A binder for this site has to grip helices and the loop between them, where exposed backbone and small polar side chains lie among charged residues and a few hydrophobic ones. It must cover the nonpolar patches while supplying partners for the polar groups that it shields from water. The target is a bacterial Cro/C1-type helix-turn-helix DNA-binding domain-containing protein, and the binder is an antibody Fv. Nothing here rests on binding measurements: every structure and every outcome is a prediction.

Target sequence: MMSEKIRLVLAKKDKSKAWLADQLGWSTSNLYNKFKRDNFSEKELVEIAKVLDCKFEANFVLNDSGEKF

Starting Fv: VH: QVQLVQSGAEVKKPGASVKVSCKASGYTLTRYPISWVRQAPGQGLEWMGWISALLRRANYAQKLQGRVTMTTDTSTSTAYMELRSLRSDDTAVYYCARLDLSGGIGYALWGRGTLVTVSS VL: DIQMTQSPSSVSASVGDRVTITCRASQGIRNVLAWYQQKPGKAPKLLIYAASSLQSGVPSRFSGSGSGTDFTLTISSLQPEDFATYYCQQLFDLPTTFGGGTKVEIK

Computed backbone of the complex, before any changes:
Amino acid sequence: MMSEKIRLVLAKKDKSKAWLADQLGWSTSNLYNKFKRDNFSEKELVEIAKVLDCKFEANFVLNDSGEKF
Amino acid sequence: QVQLVQSGAEVKKPGASVKVSCKASGYTLTRYPISWVRQAPGQGLEWMGWISALLRRANYAQKLQGRVTMTTDTSTSTAYMELRSLRSDDTAVYYCARLDLSGGIGYALWGRGTLVTVSS
Amino acid sequence: DIQMTQSPSSVSASVGDRVTITCRASQGIRNVLAWYQQKPGKAPKLLIYAASSLQSGVPSRFSGSGSGTDFTLTISSLQPEDFATYYCQQLFDLPTTFGGGTKVEIK
């Protein structure tokens, strides 16, 4: 899910996964494994968004009240 | 013109520290991380670590952990590498380098190097 | 750590010779490998990235091949300015590591 969105942004900006790994200070192997398993943490997604010059937003919205956290 | 401009040569005693600077010129320091690579006389290349001004985070080679600190100053567009508790086998040329702007996988931009000589 | 074993350590060659330098990774690195040329007193110069892609401004006599663990840099017709030391680098895993170098010198 997030892996696909990150791939789309990389394609839009004409950047490789290896480039992204370097920008993050990650091994290329680690980044490939994250894409394979789609297991990015929130902290990782925040850093990826900074590198890609994007906003990352996530909320819990209560079904009974609509309150956002 | 995009370039990395390094500070001049240094001579140090064992036990001292050295801080080498690397000024990013022609581009914004926060757009690309800086890697540091050293080369002892007549020897090969050794990666020391990496720093991102954007992420405010550095990664160091394990063998140097505890002796090296990498920092950036975005107001002067300069990266720094400090190596402490110097030994004679730290005598080397110290380079800063980064990836190509096109997103290629390799260090396309290098500073000219800073010779650090550690002698008793 | 991924070790990069480069061979030969030196080669004596004449202008016009075909020179082949090999680099072997201790484990698979896909194509995440770069080749550099270094002359005395100078910083390394990137020649090849992604194992086989020629860096802008590098003469076409330089070529790279390989994937996985075995990689080759070829100089098809050696020129006087090509006498230098050549290094491979894997950028697949941290720490990124370099081969020990191959010195190409005049026969």

Residues are numbered sequentially along each chain. Antibody residues are marked VH or VL, and each design is built from, and compared with, the best so far, called the incumbent.

At the start, CDR-H2 lies against target L24, E47, K50 and V51 and hydrogen-bonds to the backbone of D22, L24 and G25. CDR-L3 follows the target from W26 to S29, while CDR-H3 reaches K15, A18 and D22.

The first design combines VH R31Y with VL F92H. The arginine, in CDR-H1, only grazes target Q23; the phenylalanine, in CDR-L3, packs against target T28 and S29 and hydrogen-bonds to them backbone to backbone. This design ranks lower than the start, and no reliable pose emerges. A smaller, more polar histidine may cover that surface less well, but either replacement could be responsible.

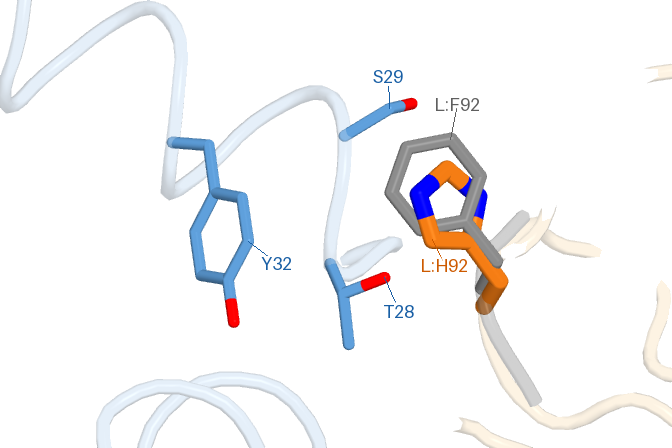
VL F92H beside target T28, S29 and Y32, with the old side chain gray, the new one orange and the target's residues blue. Dashes in these pictures mark polar contacts in a single prediction; the description keeps to bonds found in a majority of the models.

Next, VL F92W is paired with VH L99D, which replaces a CDR-H3 leucine resting on target D22. The pair scores far below the incumbent and leaves the pose uncertain. Repulsion between neighbouring aspartates is a plausible cause, although the tryptophan's share is not separated out.

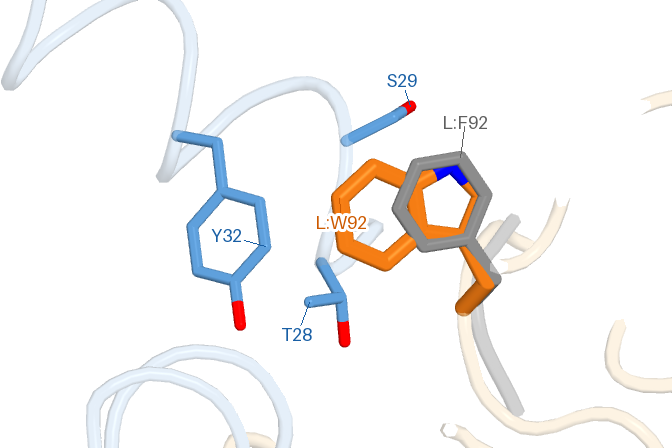
VL F92W near target T28, S29 and Y32, with the variant laid onto the earlier design's pose.

VL V32F changes a CDR-L1 valine that hardly reaches target T28. Predicted binding is improved, and this design becomes the incumbent. The phenylalanine packs against target A18, T28 and Y32. Since it is the only replacement, it earns the credit, probably by filling space that valine is too short to occupy.

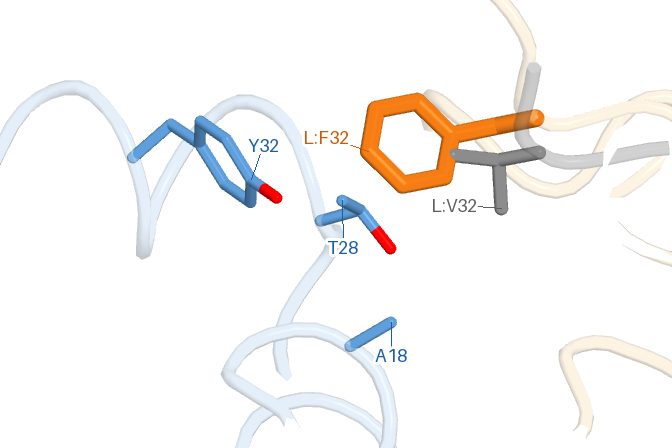
VL V32F with target A18, T28 and Y32.

VH S52N alters a CDR-H2 serine at the fringe of target Q23, while VL R30E alters a CDR-L1 arginine lying against target Y32. Predicted affinity is lower. The asparagine gains a hydrogen bond to the Q23 backbone, but the glutamate keeps little contact with Y32. Arginine's flat, cationic end suits an aromatic ring, and losing that pairing may cost more than the new bond returns.

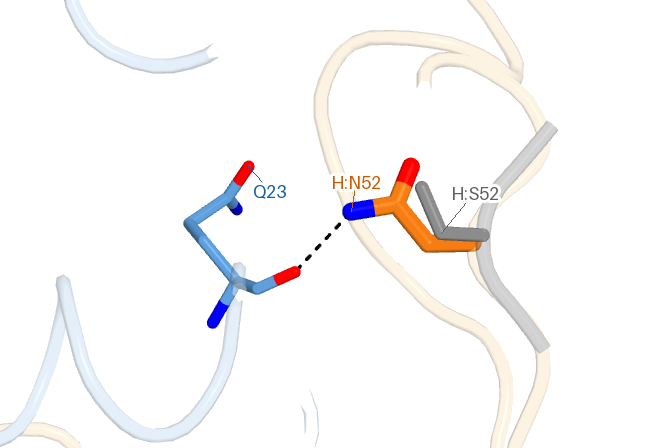
VH S52N next to target Q23.

Now consider VH L55Y with VL L91E. The CDR-H2 leucine nestles among target L24, E47, K50 and V51, and the CDR-L3 leucine makes a backbone hydrogen bond to target T28. The design ranks far lower, with no dependable pose. Tyrosine may be too large for the leucine's niche, and glutamate may put a charge where it is poorly solvated.

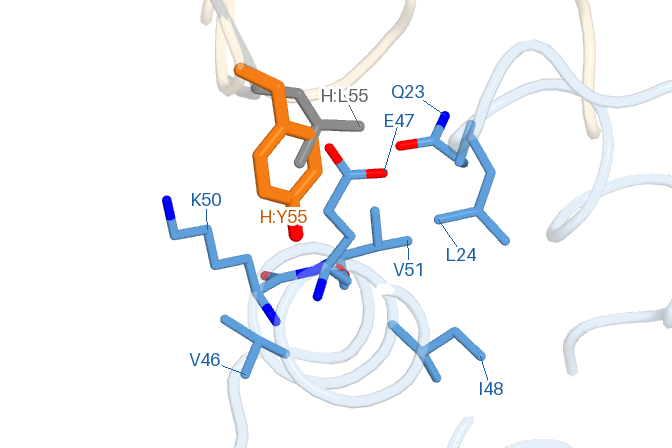
VH L55Y, laid onto the earlier design's pose, among target residues including L24, E47, K50 and V51.

VH L54Y replaces the neighbouring leucine, which packs against target K50 and V51. This single replacement is predicted to impair binding severely. There is no trustworthy pose to inspect, but a reasonable inference is that this helical surface accommodates a compact aliphatic group better than a long, rigid ring with a polar tip.

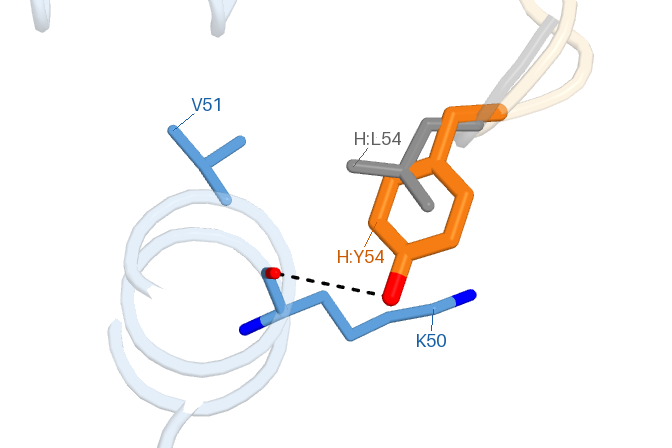
VH L54Y against target K50 and V51.

VL F92W returns, now with VH Y107F in CDR-H3. The tyrosine has no stable contact with the target; VL F92 in this incumbent packs on target S29 and retains its backbone bonds to T28 and S29. Predicted binding is essentially unchanged, so the incumbent stays. VH F107 also stays clear of the target, whereas the tryptophan spreads over T28, S29 and Y32 and adds a backbone hydrogen bond to S29. Extra contacts thus need not raise the ranking. Tryptophan is tolerated here, which strengthens the suspicion against VH L99D earlier.

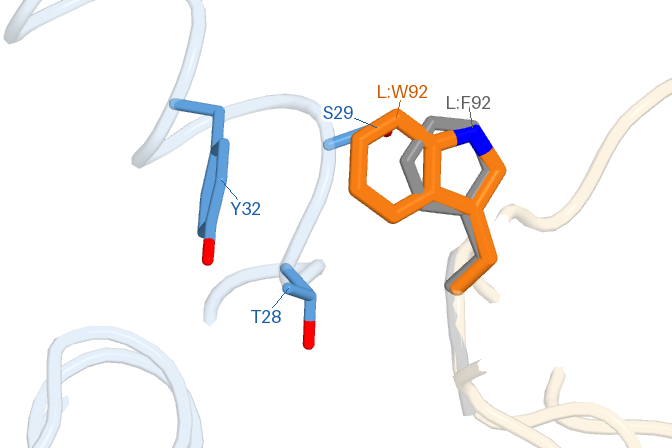
VL F92W alongside target T28, S29 and Y32.

VL L94I exchanges a CDR-L3 leucine, packed against target W26 and S27, for its isomer. It scores about level with the incumbent and is not kept. Isoleucine touches the same residues, suggesting that the branch point matters little at this size.

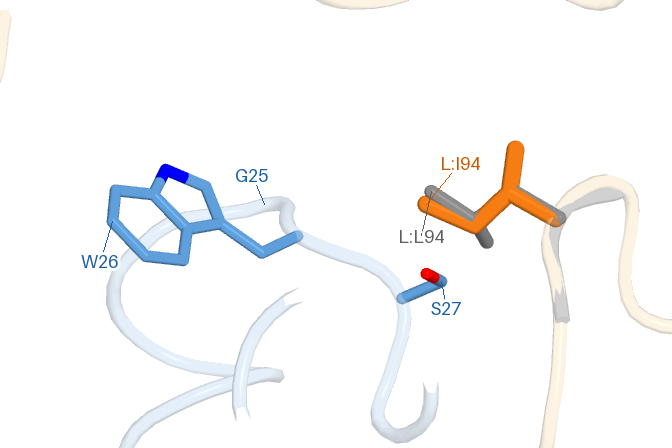
VL L94I beside target G25, W26 and S27.

With VL F92I and VL L94F, the ring that rests on target S29 becomes aliphatic, and the leucine on target W26 and S27 becomes aromatic. Predicted binding is reduced. I92 keeps the backbone bonds but packs on T28 instead of S29; F94 extends its contacts to G25, and VL D93 now packs on S27. The loop may fit better with its ring at position 92, though the contacts give no clear explanation.

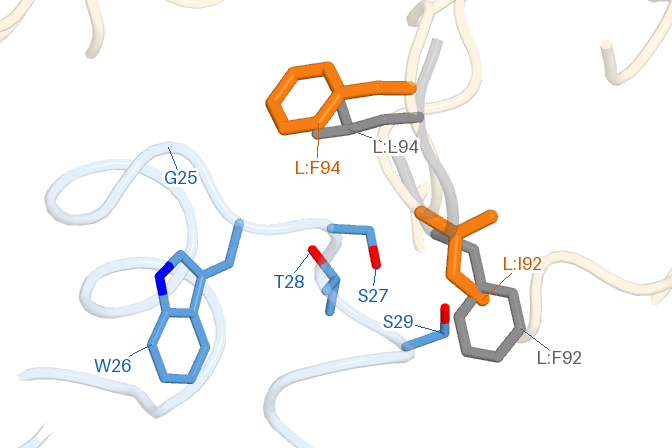
VL F92I and L94F along target G25 to S29.

Another design couples VH L55Y, at the leucine among target L24, E47, K50 and V51, with VH N59T, at a CDR-H2 asparagine hydrogen-bonded to the target G25 backbone. It scores far below the incumbent, and its pose is unresolved. Threonine may be too short to preserve the bond. Both designs containing VH Y55 fare badly, which casts suspicion on that tyrosine without isolating it.

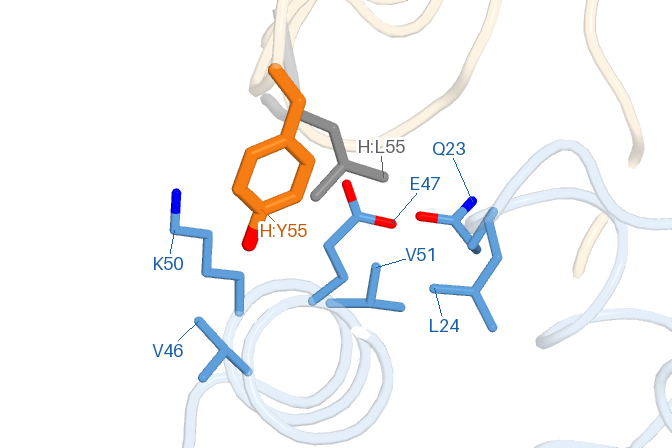
VH L55Y near target L24, E47, K50 and V51, shown with the variant laid onto the earlier design's pose.

VH R31H revisits the arginine skimming target Q23, and VL D93S replaces a CDR-L3 aspartate that here hydrogen-bonds to target S27. Together they are predicted to impair binding. Histidine remains just as peripheral, and serine only brushes S27 and S29. The lost bond or negative charge could matter, but so could the arginine, whose replacement also features in the first design.

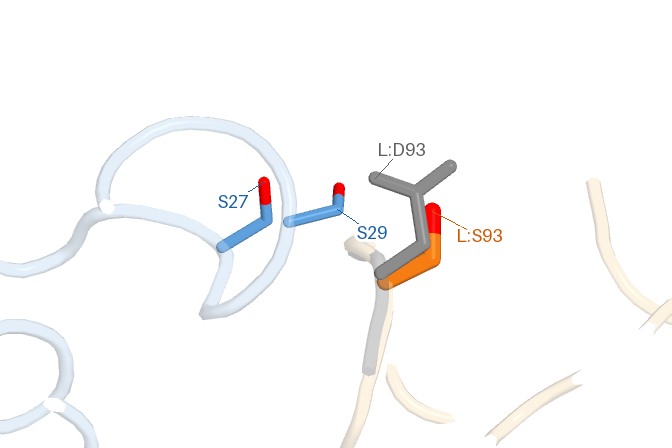
VL D93S near target S27 and S29.

VH P33E replaces a CDR-H1 proline packed against target Q23, and VL L94G replaces the leucine on target W26 and S27. Predicted affinity is much lower, and no pose is well supported. Glutamate would bring negative charge near target D22, while glycine removes a packing side chain and loosens the backbone. Either could account for the drop.

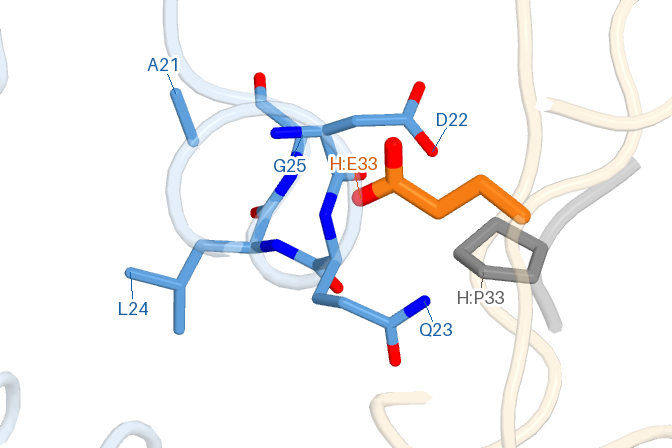
VH P33E by target A21 to G25, with the variant laid onto the earlier design's pose.

VH I105T, at a CDR-H3 isoleucine touching target A18, is combined with VL F92W, at the ring on target S29. This design scores above the incumbent and takes its place, so both replacements join VL V32F. Tryptophan again covers T28, S29 and Y32 and adds the backbone bond to S29, while threonine makes only glancing contact with A18. Since tryptophan brings no gain alongside VH Y107F, the benefit may depend on its partner; the contacts do not show why threonine would help.

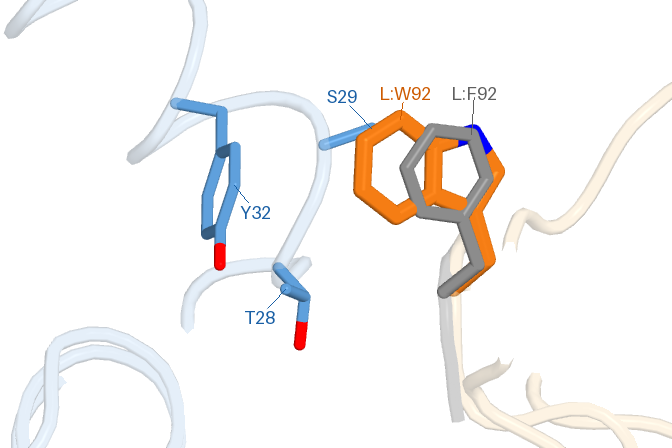
VL F92W with target T28, S29 and Y32.

VH S102Y changes a CDR-H3 serine with no lasting target contact, and VL F32N changes the ring now packed against target T28 and Y32. The result ranks lower. Tyrosine finds no steady partner, and asparagine merely skims A18 and T28, although VH T105 now packs on A18. Lost aromatic packing is the likely cause, consistent with phenylalanine's advantage over valine.

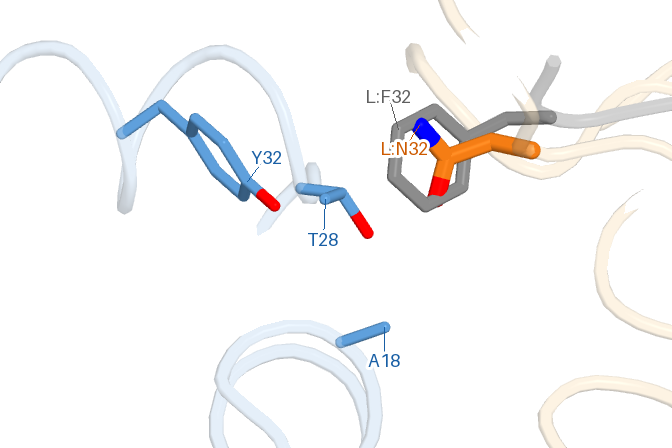
VL F32N near target A18, T28 and Y32.

VH R57S replaces a CDR-H2 arginine that both forms a salt bridge with target E47 and hydrogen-bonds to the target L24 backbone. With it comes VL L91N, at the leucine whose backbone bonds to target T28. Predicted binding is greatly reduced. The pose shifts and serine holds no steady contact, while asparagine preserves the T28 bond. This points to the arginine as an anchor, though loss of the leucine side chain may contribute.

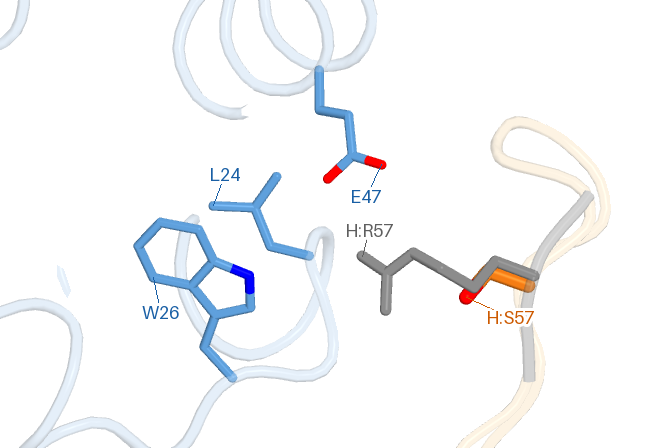
VH R57S with target L24, W26 and E47.

VH L101P alters a CDR-H3 leucine that, in this incumbent, has no consistent target contact. It accompanies VL D93E, at the aspartate now hydrogen-bonded to target S27 and S29. The design ranks higher and becomes the incumbent. Proline restores the backbone hydrogen bond to target K15 seen at the start, perhaps by stiffening the loop, while glutamate only grazes the serines. Neither replacement is isolated, but the aspartate's bonds appear dispensable here, so their loss alone is a doubtful explanation for the earlier result with VL D93S.

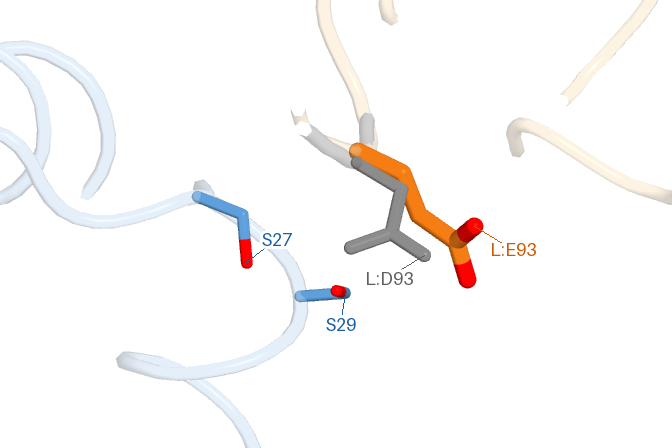
VL D93E beside target S27 and S29.

That design is the best overall. It carries VH L101P and I105T with VL V32F, F92W and D93E, ranks far higher than the start, and has a confidently predicted interface.

Final Fv: VH: QVQLVQSGAEVKKPGASVKVSCKASGYTLTRYPISWVRQAPGQGLEWMGWISALLRRANYAQKLQGRVTMTTDTSTSTAYMELRSLRSDDTAVYYCARLDPSGGTGYALWGRGTLVTVSS VL: DIQMTQSPSSVSASVGDRVTITCRASQGIRNFLAWYQQKPGKAPKLLIYAASSLQSGVPSRFSGSGSGTDFTLTISSLQPEDFATYYCQQLWELPTTFGGGTKVEIK

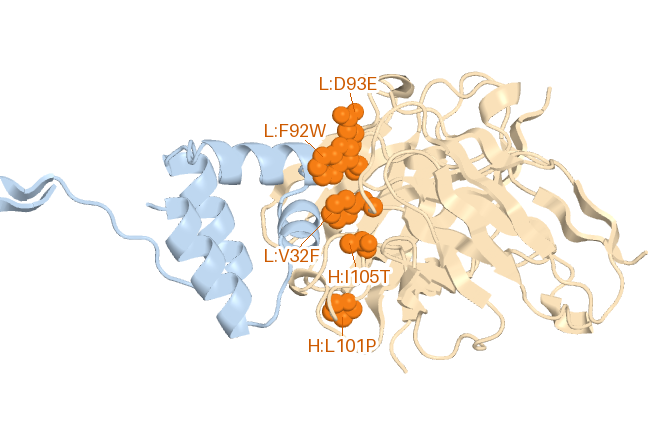
The whole final complex, with the target pale blue, the binder pale orange and side chains that differ from the start as orange spheres.

For this target, the predictions favor compact aliphatic side chains at VH 54 and 55, against target V51 and the surrounding L24, E47 and K50. Nearby, they favor keeping VH R57 to pair with E47, and VH W50 and N59 to hydrogen-bond to exposed target backbone, although W50 is never varied. VH P33 and L99 provide uncharged packing against target Q23 and D22, and proline at VH 101 is compatible with a backbone bond to K15.

Around target T28, S29 and Y32, the predictions favor aromatic bulk: phenylalanine at VL 32, the clearest individual gain, and tryptophan or phenylalanine at VL 92, with VL R30 also resting on Y32. CDR-L3 keeps its backbone bonds through positions 91 and 92, an acidic residue at 93, and leucine or isoleucine at 94 against target W26 and S27.

The predictions argue against tyrosine at VH 54 and, less directly, at VH 55. Evidence from paired replacements also discourages acidic residues at VH 33, VH 99, VL 30 and VL 91, and small side chains in place of VH R57, VL F32 or VL L94.